Nanobody design against a DUF4375 domain-containing protein

The target is a DUF4375 domain-containing protein, possibly just one domain of it, and the binder is a nanobody (VHH). All structures here are modeled, so every effect on binding is a prediction and not a measurement.

Target sequence: MITINMLTQNQKLSDFEDVIAFFDKIYKCIPCESELSTKLDRNAFYAFVVIHTISHWQSDGWCNLLWNYATAKYVVPAMKAVNLPQIADAFEQVEQTYPFSYSECENEKELCSLGNFIENPRQKRKYISSERLLSMSDEQRQTYSKNFLAKLQILDELVTPLWDYQAPEQEIWQPVIDFINQHIEKQSI

Starting nanobody: QVQLVESGGGLVQAGGSLRLSCAVSGRAFELQATGWFRQAPGKEREFVATISGSGGRTLYADSVKGRFTISRDTAKNMVFLQMNSLKIEDTALYYCAVLRVFPSDPADIEELVRYWGQGTQVTVSS

Computed backbone of the complex, before any changes:
């Protein structure tokens, strides 16, 4: 298992450049995202998920992040671990609008189908490969999509002042920096 | 640090095409918006195009819409600018740039730039 101490060489992180170096080192060690949850220790993996979530949002918004089979189901526990419980709660409210939870999702194909099903209720059904989603009426689909978009807007409004360009960069990354550093200090006792 | 290396500039006739490339170091490239800016002699640097880390979001300056296409190849850590129907006024030094966030507003996009490349010259002749 690859640990925070191994990735940091017991050196504390100070700023965004250190965060990106930590993130890049994970990919050098474990190039396949599907293996991260099993090859990283839990704290290193949660730090990765938080960095990935914030960076992806900054570049792409929520699109594709919500349907990333390797990471999406871990966003709630990872945000809690780095002491961002309000973001964890808002993300969980989005998940609760789905017809099934991330943990109920059987594979990557079904999670992608959920995205195609719920993001735009007028998206052609040929992009939905899940039988349980295809069995739903257009009316049911429209209801799921409306509720999803409402909760997603709340999540987006919550994180925008925290993660967008107006927020000081040090403040954006400080929670994950503190979390990583806390696990270095804990082991140096 | 992230390193950006542009290539593909040169001399081209008006109406012609040119493809610029930007090599970006590091695997965090997938999570970073990347863009192109240009500066003609005696003028301020201006925004040209940007693409999100996933490639799912693009934004173009009005002056290049319909003529230029930004794209990326994640496997090669590359961003491209395909420039078609080139005009003499497209003559400029073209910079690759990495942005802190994907811009929501075309105003002040340069303030979002975290890293600049060295630039590659594009010269469009009559």
């Amino acid at each position: 298992m690859i640990t925070i101490n191994m990735l940091t060489q017991n050196q504390k992180l100070s700023d965004f450049e250190d965060v990106i170096a930590f993130f890049d080192k994970i990919y050098k060690c474990i190039p396949c995202e599907s293996e991260l949850s099993t090859k990283l220790d839990r704290n290193a993996f949660y730090a990765f998920v938080v960095i990935h979530t914030i960076s992806h949002w900054q570049s792409d918004g929520w699109c594709n992040l919500l349907w990333n089979y390797a990471t999406a189901k871990y966003v709630v526990p990872a945000m809690k671990a780095v002491n961002l419980p309000q973001i964890a709660d808002a993300f969980e409210q989005v998940e609760q609008t789905y017809p099934f939870s991330y943990s109920e999702c059987e594979n990557e194909k079904e999670l992608c189908s959920l995205g195609n099903f719920i993001e735009n209720p007028r998206q052609k059904r040929k992009y939905i490969s899940s039988e349980r989603l295809l069995s739903m009426s257009d009316e049911q689909r429209q209801t799921y999509s409306k509720n999803f978009l409402a909760k997603l807007q709340i999540l987006d409004e919550l994180v925008t002042p925290l993660w967008d360009y107006q927020a000081p960069e040090q403040e954006i990354w400080q929670p994950v920096i503190d979390f990583i550093n806390q696990h270095i200090e804990k082991q140096s006792i | 640090q992230v390193q950006l290396v542009e290539s593909g500039g040169g001399l081209v006739q008006a109406g012609g095409s040119l493809r610029l490339s930007c090599a970006v170091s590091g695997r965090a490239f997938e999570l970073q918006a990347t863009g192109w800016f240009r500066q003609a002699p005696g003028k301020e640097r201006e925004f040209v195009a940007t693409i999100s880390g996933s490639g799912g979001r693009t934004l173009y300056a009005d002056s290049v819409k319909g003529r230029f296409t930004i794209s990326r190849d994640t496997a090669k850590n590359m961003v491209f600018l395909q420039m078609n129907s080139l005009k003499i006024e497209d003559t400029a030094l073209y910079y690759c740039a990495v942005l802190r966030v994907f811009p929501s507003d075309p105003a002040d996009i340069e303030e979002l730039v975290r890293y600049w490349g060295q630039g590659t010259q594009v010269t469009v002749s009559s």

The site is largely helical and rich in acidic residues. One stretch of the target, from F16 to E33, faces mainly the binder's CDR1. A second, around Q58, S59 and D60, meets all three CDRs, and a third, around D164, Y165 and E169, faces CDR3.

Residues are numbered sequentially along each chain, not by an antibody scheme. Replacements are always in the binder. Each variant is made from and compared with the parent, meaning the best design up to that point.

1. The variant combines Q32F in CDR1 with V101N and S104K in CDR3. In the parent, Q32 only grazes target F16, I20 and S59, V101 rests against target Q58 and Y165, and S104 brushes Y165. Predicted binding goes up, and this variant becomes the parent. F32 packs against target F16 and I20, while N101 keeps the valine's contacts and adds a hydrogen bond to target D164. K104 forms a salt bridge with that same aspartate. An aromatic ring on a hydrophobic patch and polar partners for a carboxylate are all plausible gains, but their shares cannot be separated.

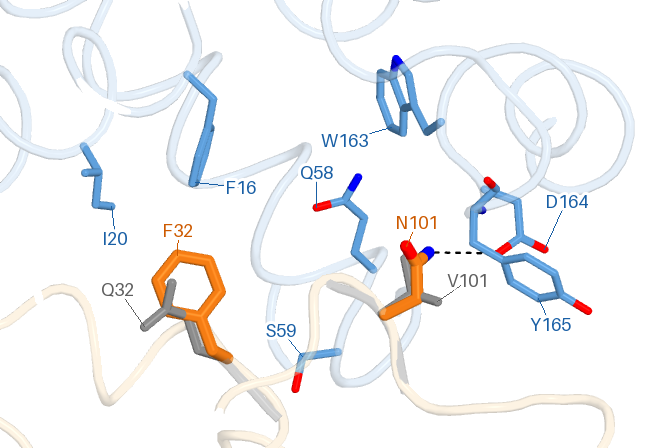
V101N and Q32F near target F16, I20, Q58, D164 and Y165, with old side chains gray, new ones orange and target residues blue. Here and below, any dashes link polar atoms that lie close in one sampled model; the text counts only contacts that most of the models share.

2. The replacements are R57L in CDR2 and R100F and F102G in CDR3. R57 lies against target D60. R100 packs on target Y165 and E169 and hydrogen-bonds to the backbone of A167, while F102 rests on target S59 and makes a backbone-to-backbone hydrogen bond with Q58. Given these changes, predicted binding drops sharply, and the parent stays. The model finds no reliable placement for the variant. Taking two arginines away from an acidic surface may contribute, as may the flexibility of glycine.

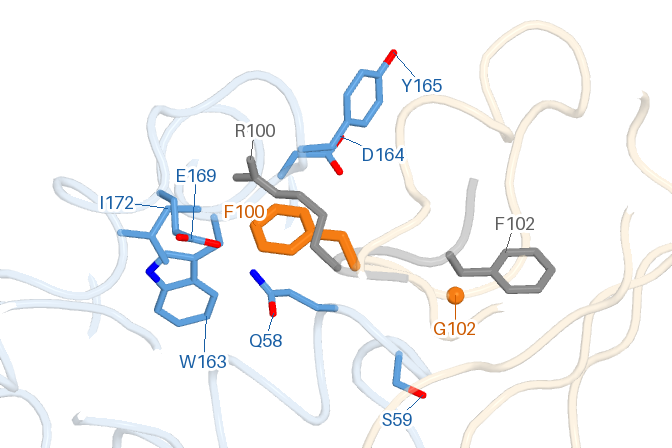
R100F and F102G near target Q58, S59, Y165 and E169.

3. Y115S changes a CDR3 tyrosine that both packs against target E17 and hydrogen-bonds to it. The variant is predicted to be less able to bind the target and is set aside. S115 makes no lasting contact. Serine still has a hydroxyl, but it is probably too short to bring that group to the glutamate, and it has no ring to pack with.

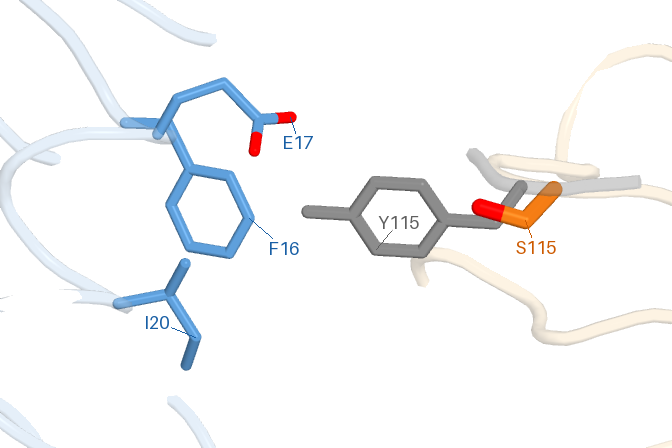
Y115S near target F16, E17 and I20.

4. N101R replaces the CDR3 asparagine that packs on target Q58 and Y165 and hydrogen-bonds to D164. In terms of predicted binding, this makes the variant inferior to the parent, which is retained. R101 keeps the packing and forms a salt bridge with target D164, but binder K104 loses its own bridge to that residue and binder R100 stops packing on target E169. The long arginine seems to compete with its neighbors, so the new salt bridge is no net gain.

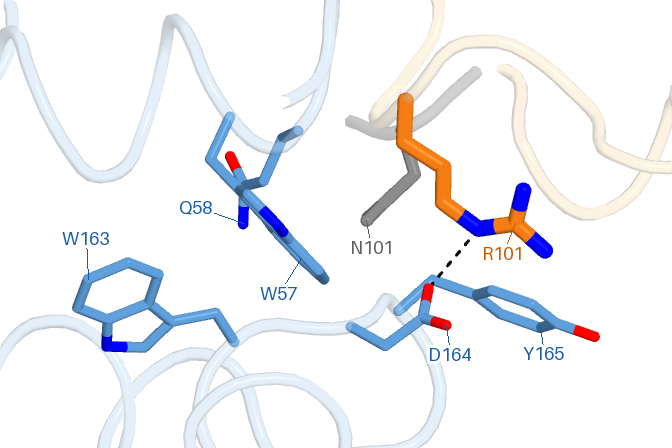
N101R near target Q58, W163, D164 and Y165.

5. This variant has L31E in CDR1 and N101D and D105E in CDR3. L31 packs against target F23 and S55, N101 hydrogen-bonds to target D164, and D105 has no regular partner. The binder carrying all three is predicted to underperform the parent by a wide margin and is dropped. No dependable complex emerges. In the parent's arrangement, E31 would put a charge against a hydrophobic ring and D101 would face another aspartate, so either could be responsible.

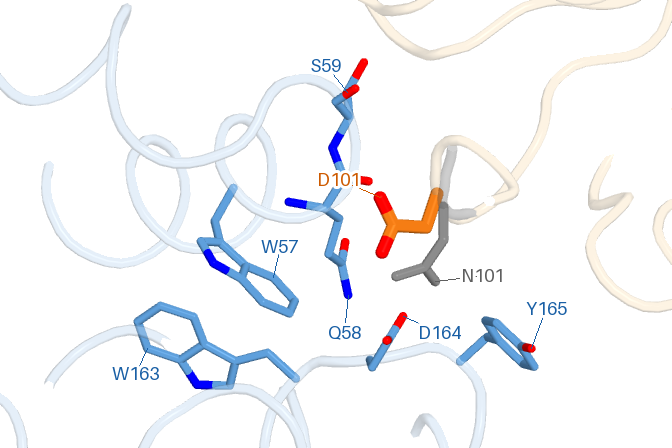
N101D near target Q58, D164 and Y165, with the variant laid onto the parent's pose.

6. S52N and S54Y in CDR2 come with F102H in CDR3. Both serines hydrogen-bond to target D60, S54 through its backbone as well as its side chain, and F102 sits at target Q58 and S59. Incorporating the three is expected to reduce affinity greatly, so the parent stands. N52 still bonds to D60. Y54 keeps only the backbone bond and leans on target N64, while H102 holds the Q58 bond but no longer packs on S59. Binder R57, R100 and K104 also lose contacts, with target D60, E169 and D164 respectively. Bulkier CDR2 side chains may shift the whole fit, though F102H could share the blame.

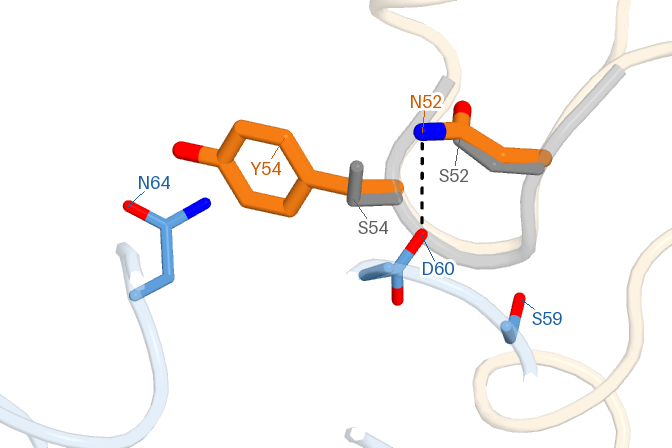
S54Y and S52N near target S59, D60 and N64.

7. F102P, R114Y and Y115L all lie in CDR3. F102 bonds to the backbone of target Q58, R114 packs on target F16 and forms a salt bridge with E169, and Y115 holds target E17. Predicted binding goes down steeply, and the variant is not kept. Its position on the target is uncertain. Proline has no backbone NH to donate, tyrosine lacks arginine's charge and leucine lacks tyrosine's hydroxyl, so several polar links are probably at risk together.

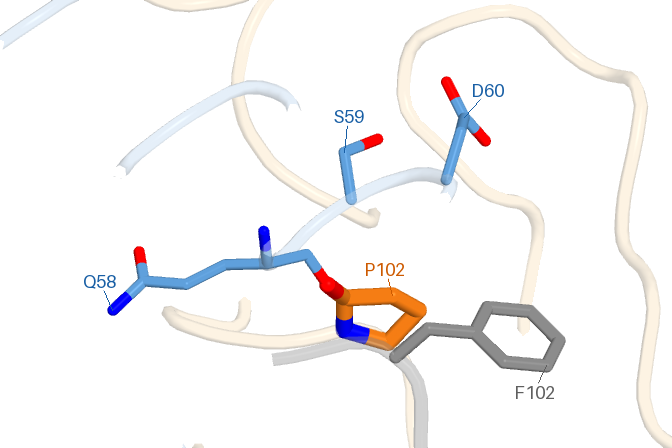
F102P near target Q58, S59 and D60.

8. R27Q alters a CDR1 residue that packs on target Y27 and hydrogen-bonds through its backbone to target D24. With this replacement, predicted binding stays about level, and the parent keeps R27. Q27 preserves both contacts and also rests against D24. The positive charge appears dispensable here, since a fairly long neutral side chain can supply the packing and the hydrogen bond comes from the main chain.

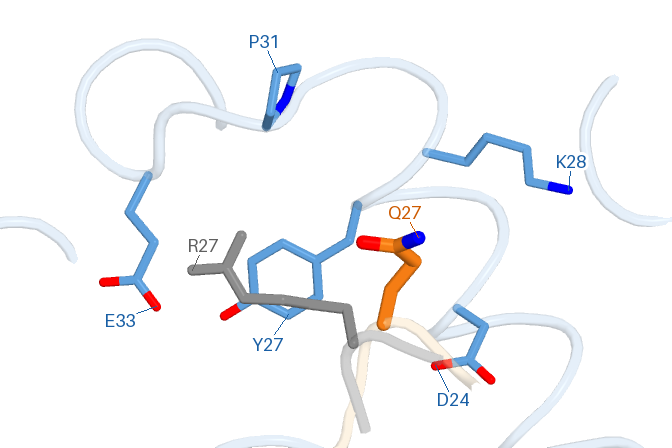
R27Q near target D24, Y27 and K28.

9. F102L replaces the CDR3 phenylalanine that packs on target S59 and pairs its backbone with that of Q58. The variant is predicted to bind less well than the parent and is discarded. L102 keeps both interactions, and binder R100 even gains a salt bridge with target E169, so the contacts do not explain the loss. The phenyl ring may cover the surface or support the loop better than leucine does.

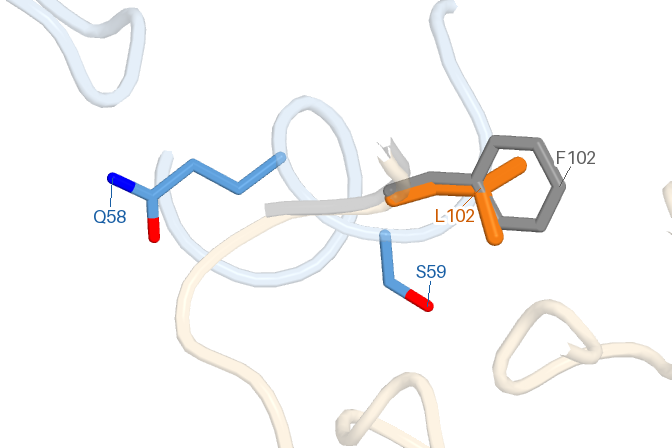
F102L near target Q58 and S59.

10. G53A adds a methyl group in CDR2, where the glycine backbone hydrogen-bonds to target S59. For modeled binding, this makes the variant superior to the parent, and it becomes the new parent. A53 keeps the bond, and the only new packing is elsewhere, between binder E30 and target Y27. The local contacts do not account for the gain. One possibility is that alanine, being less flexible, steadies the loop in its bound shape.

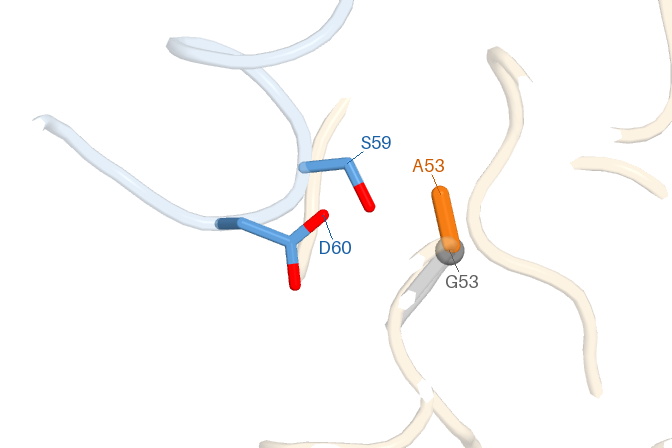
G53A near target S59 and D60.

11. The variant carries E30V in CDR1 and F102T and R114H in CDR3. E30 packs on and hydrogen-bonds to target Y27, F102 lies at target Q58 and S59, and R114 touches target F16 while forming a salt bridge with E169. This binder is predicted to fall far short of the parent, which remains in place. V30 keeps only the packing, H114 trades the salt bridge for a hydrogen bond, and binder A28 loses touch with target I20. T102 retains its contacts and adds a bond to the S59 backbone. That addition apparently cannot offset the combined loss of a ring, a charge pair and the Y27 bond.

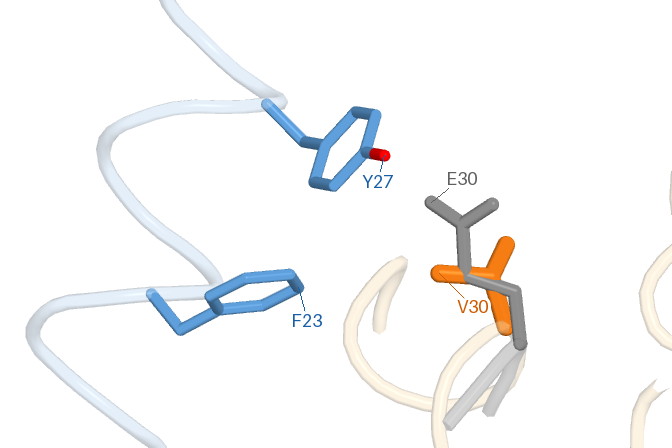
E30V near target F23 and Y27.

12. L31Q, R57S and R100F change one residue in each CDR. L31 packs on target F23, H52 and S55, and R57 lies on target D60 and bonds to its backbone. R100 contacts target Y165 and A167 and forms a salt bridge with E169. Incorporating these replacements is expected to cut affinity severely, and none is carried forward. Q31 keeps F23 and bonds to target Y27, which binder E30 lets go, while S57 has no stable contact. F100 packs broadly on target Q58, Y165, E169 and I172, and binder residues 27 to 29 pick up contacts. The extra packing probably does not repay the loss of both arginines' polar bonds and part of the leucine's fit.

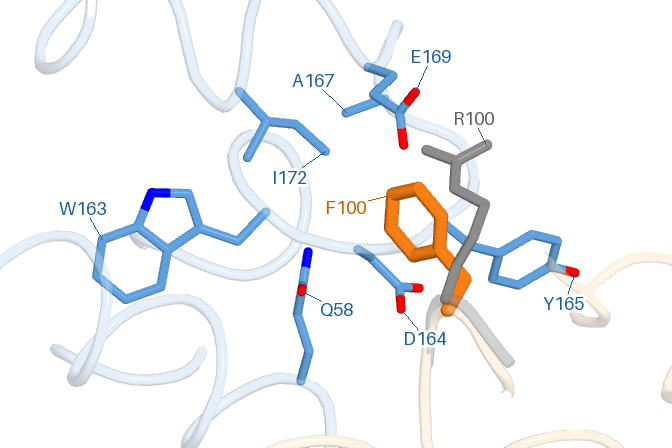
R100F near target Q58, Y165, A167, E169 and I172.

13. S52A in CDR2 accompanies F102Y and R114N in CDR3. S52 hydrogen-bonds to target D60, F102 engages target Q58 and S59, and R114 spans target F16 and E169. Predicted binding goes down a long way, leaving the parent unchanged. The model cannot settle on a bound arrangement. Alanine removes a hydroxyl that serves D60 and asparagine removes the charge that serves E169, so the result says little about tyrosine at 102 alone.

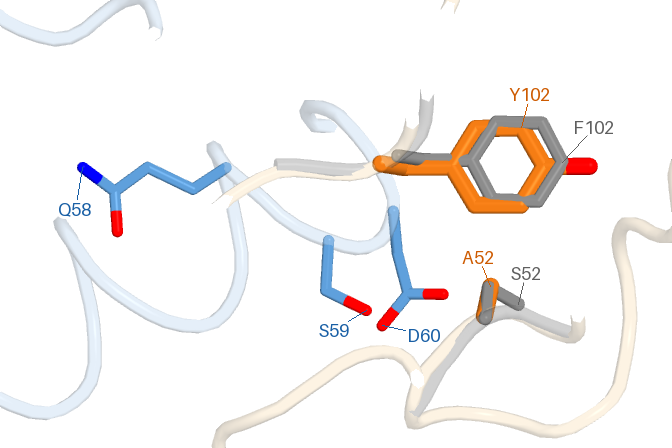
F102Y and S52A near target Q58, S59 and D60.

14. The replacements are F32N in CDR1 and F102H and L112M in CDR3. F32 packs on target F16 and I20, F102 on target S59, and L112 on target Y165. Given these changes, predicted binding drops, and the variant is left behind. H102 and M112 keep their predecessors' contacts, but N32 leaves the hydrophobic pair and only skims S59. Binder E30 also loses target Y27, and binder S54 loses a hydrogen bond to target N64. Uncovering F16 and I20 is a likely cost, though it is not tested alone.

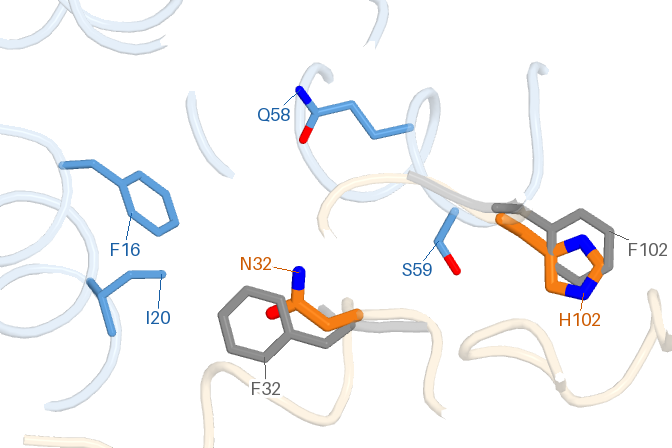
F102H and F32N near target F16, I20, Q58 and S59.

15. This variant has R27I in CDR1, R57Y in CDR2 and K104N in CDR3. R27 contacts target D24 and Y27, R57 packs on target D60 and bonds to its backbone, and K104 forms a salt bridge with target D164. The variant is expected to be less able to bind, so the parent is kept. I27 hardly reaches D24, Y57 packs on D60 without the bond, and N104 has no steady partner. Binder A28 now packs on D24 but loses its bond to it and its contact with I20, and binder E30 loses its bond to Y27. Lost polar links and reduced positive charge near an acidic site may both matter.

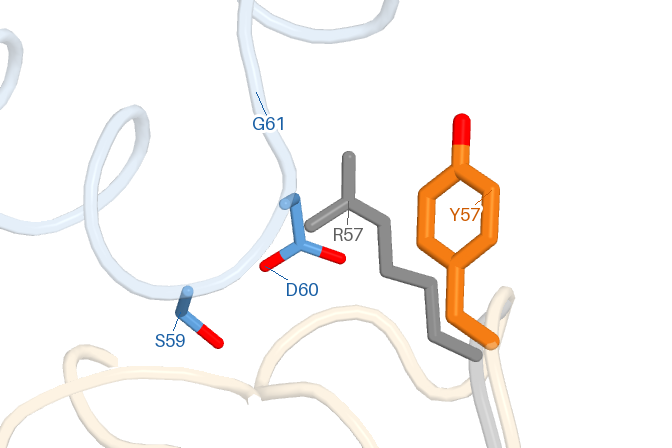
R57Y near target S59, D60 and G61.

16. L31I and A33V in CDR1 come with P106T in CDR3. L31 packs on target F23, H52 and S55, A33 only just touches target S59, and P106 has no consistent contact. In terms of computed binding, the set makes the variant superior to the parent, and it is adopted. I31 keeps F23 and S55 and exchanges H52 for H56, while V33 now packs on S59. T106 stays off the target. Binder R57 gains a bond to the S59 backbone, and binder A28 loses contact with I20. The branched side chains may fill the interface more snugly, though an indirect effect of P106T cannot be excluded.

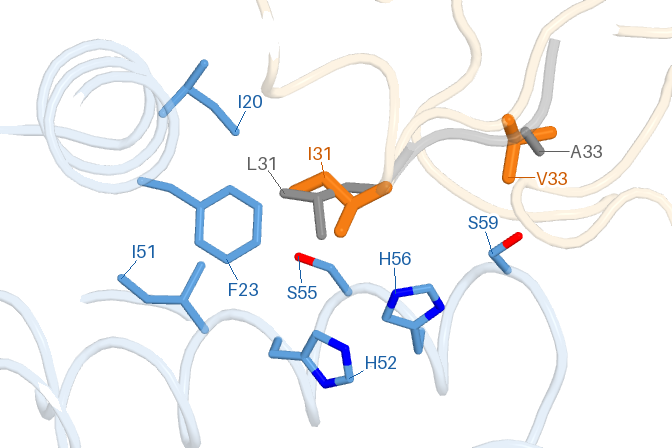
L31I and A33V near target F23, H52, S55, H56 and S59.

The best design overall is variant 16, which carries L31I, Q32F, A33V, G53A, V101N, S104K and P106T. It is predicted to bind far better than the starting nanobody, and its interface is modeled with confidence.

Final nanobody: QVQLVESGGGLVQAGGSLRLSCAVSGRAFEIFVTGWFRQAPGKEREFVATISASGGRTLYADSVKGRFTISRDTAKNMVFLQMNSLKIEDTALYYCAVLRNFPKDTADIEELVRYWGQGTQVTVSS

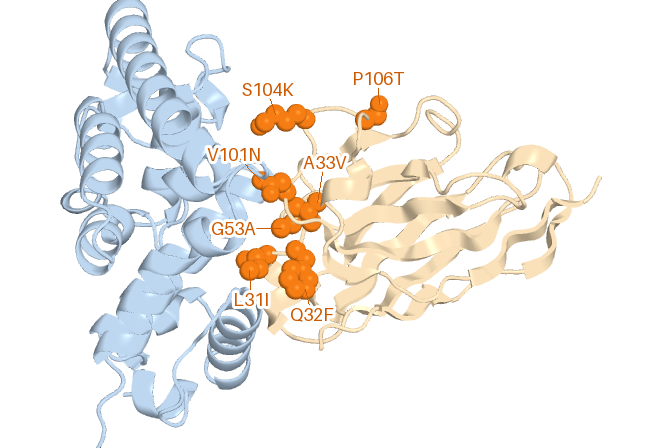
The whole final complex, with the target pale blue, the binder pale orange and side chains that differ from the start as orange spheres.

For this target, the predictions favor hydrophobic side chains in the middle of CDR1: isoleucine at binder position 31 against target F23, phenylalanine at 32 against I20, and valine at 33 against S59. Position 27 accepts glutamine about as well as arginine. In CDR2 they favor small residues, with serines at 52 and 54 bonding to target D60 and alanine at 53, plus arginine at 57.

In CDR3, the favored design gives the acidic residues well-placed partners: binder N101 and K104 for target D164, R100 and R114 near E169, and Y115 for E17. Phenylalanine is preferred at 102, where even leucine is predicted to weaken binding.

The clearest things to avoid, each tested alone, are that leucine, serine at 115 and arginine at 101 beside K104. Combined replacements also argue, less directly, against polar residues at 31 and 32, bulk at 52 and 54, added negative charge, and removal of the arginines at 57, 100 and 114.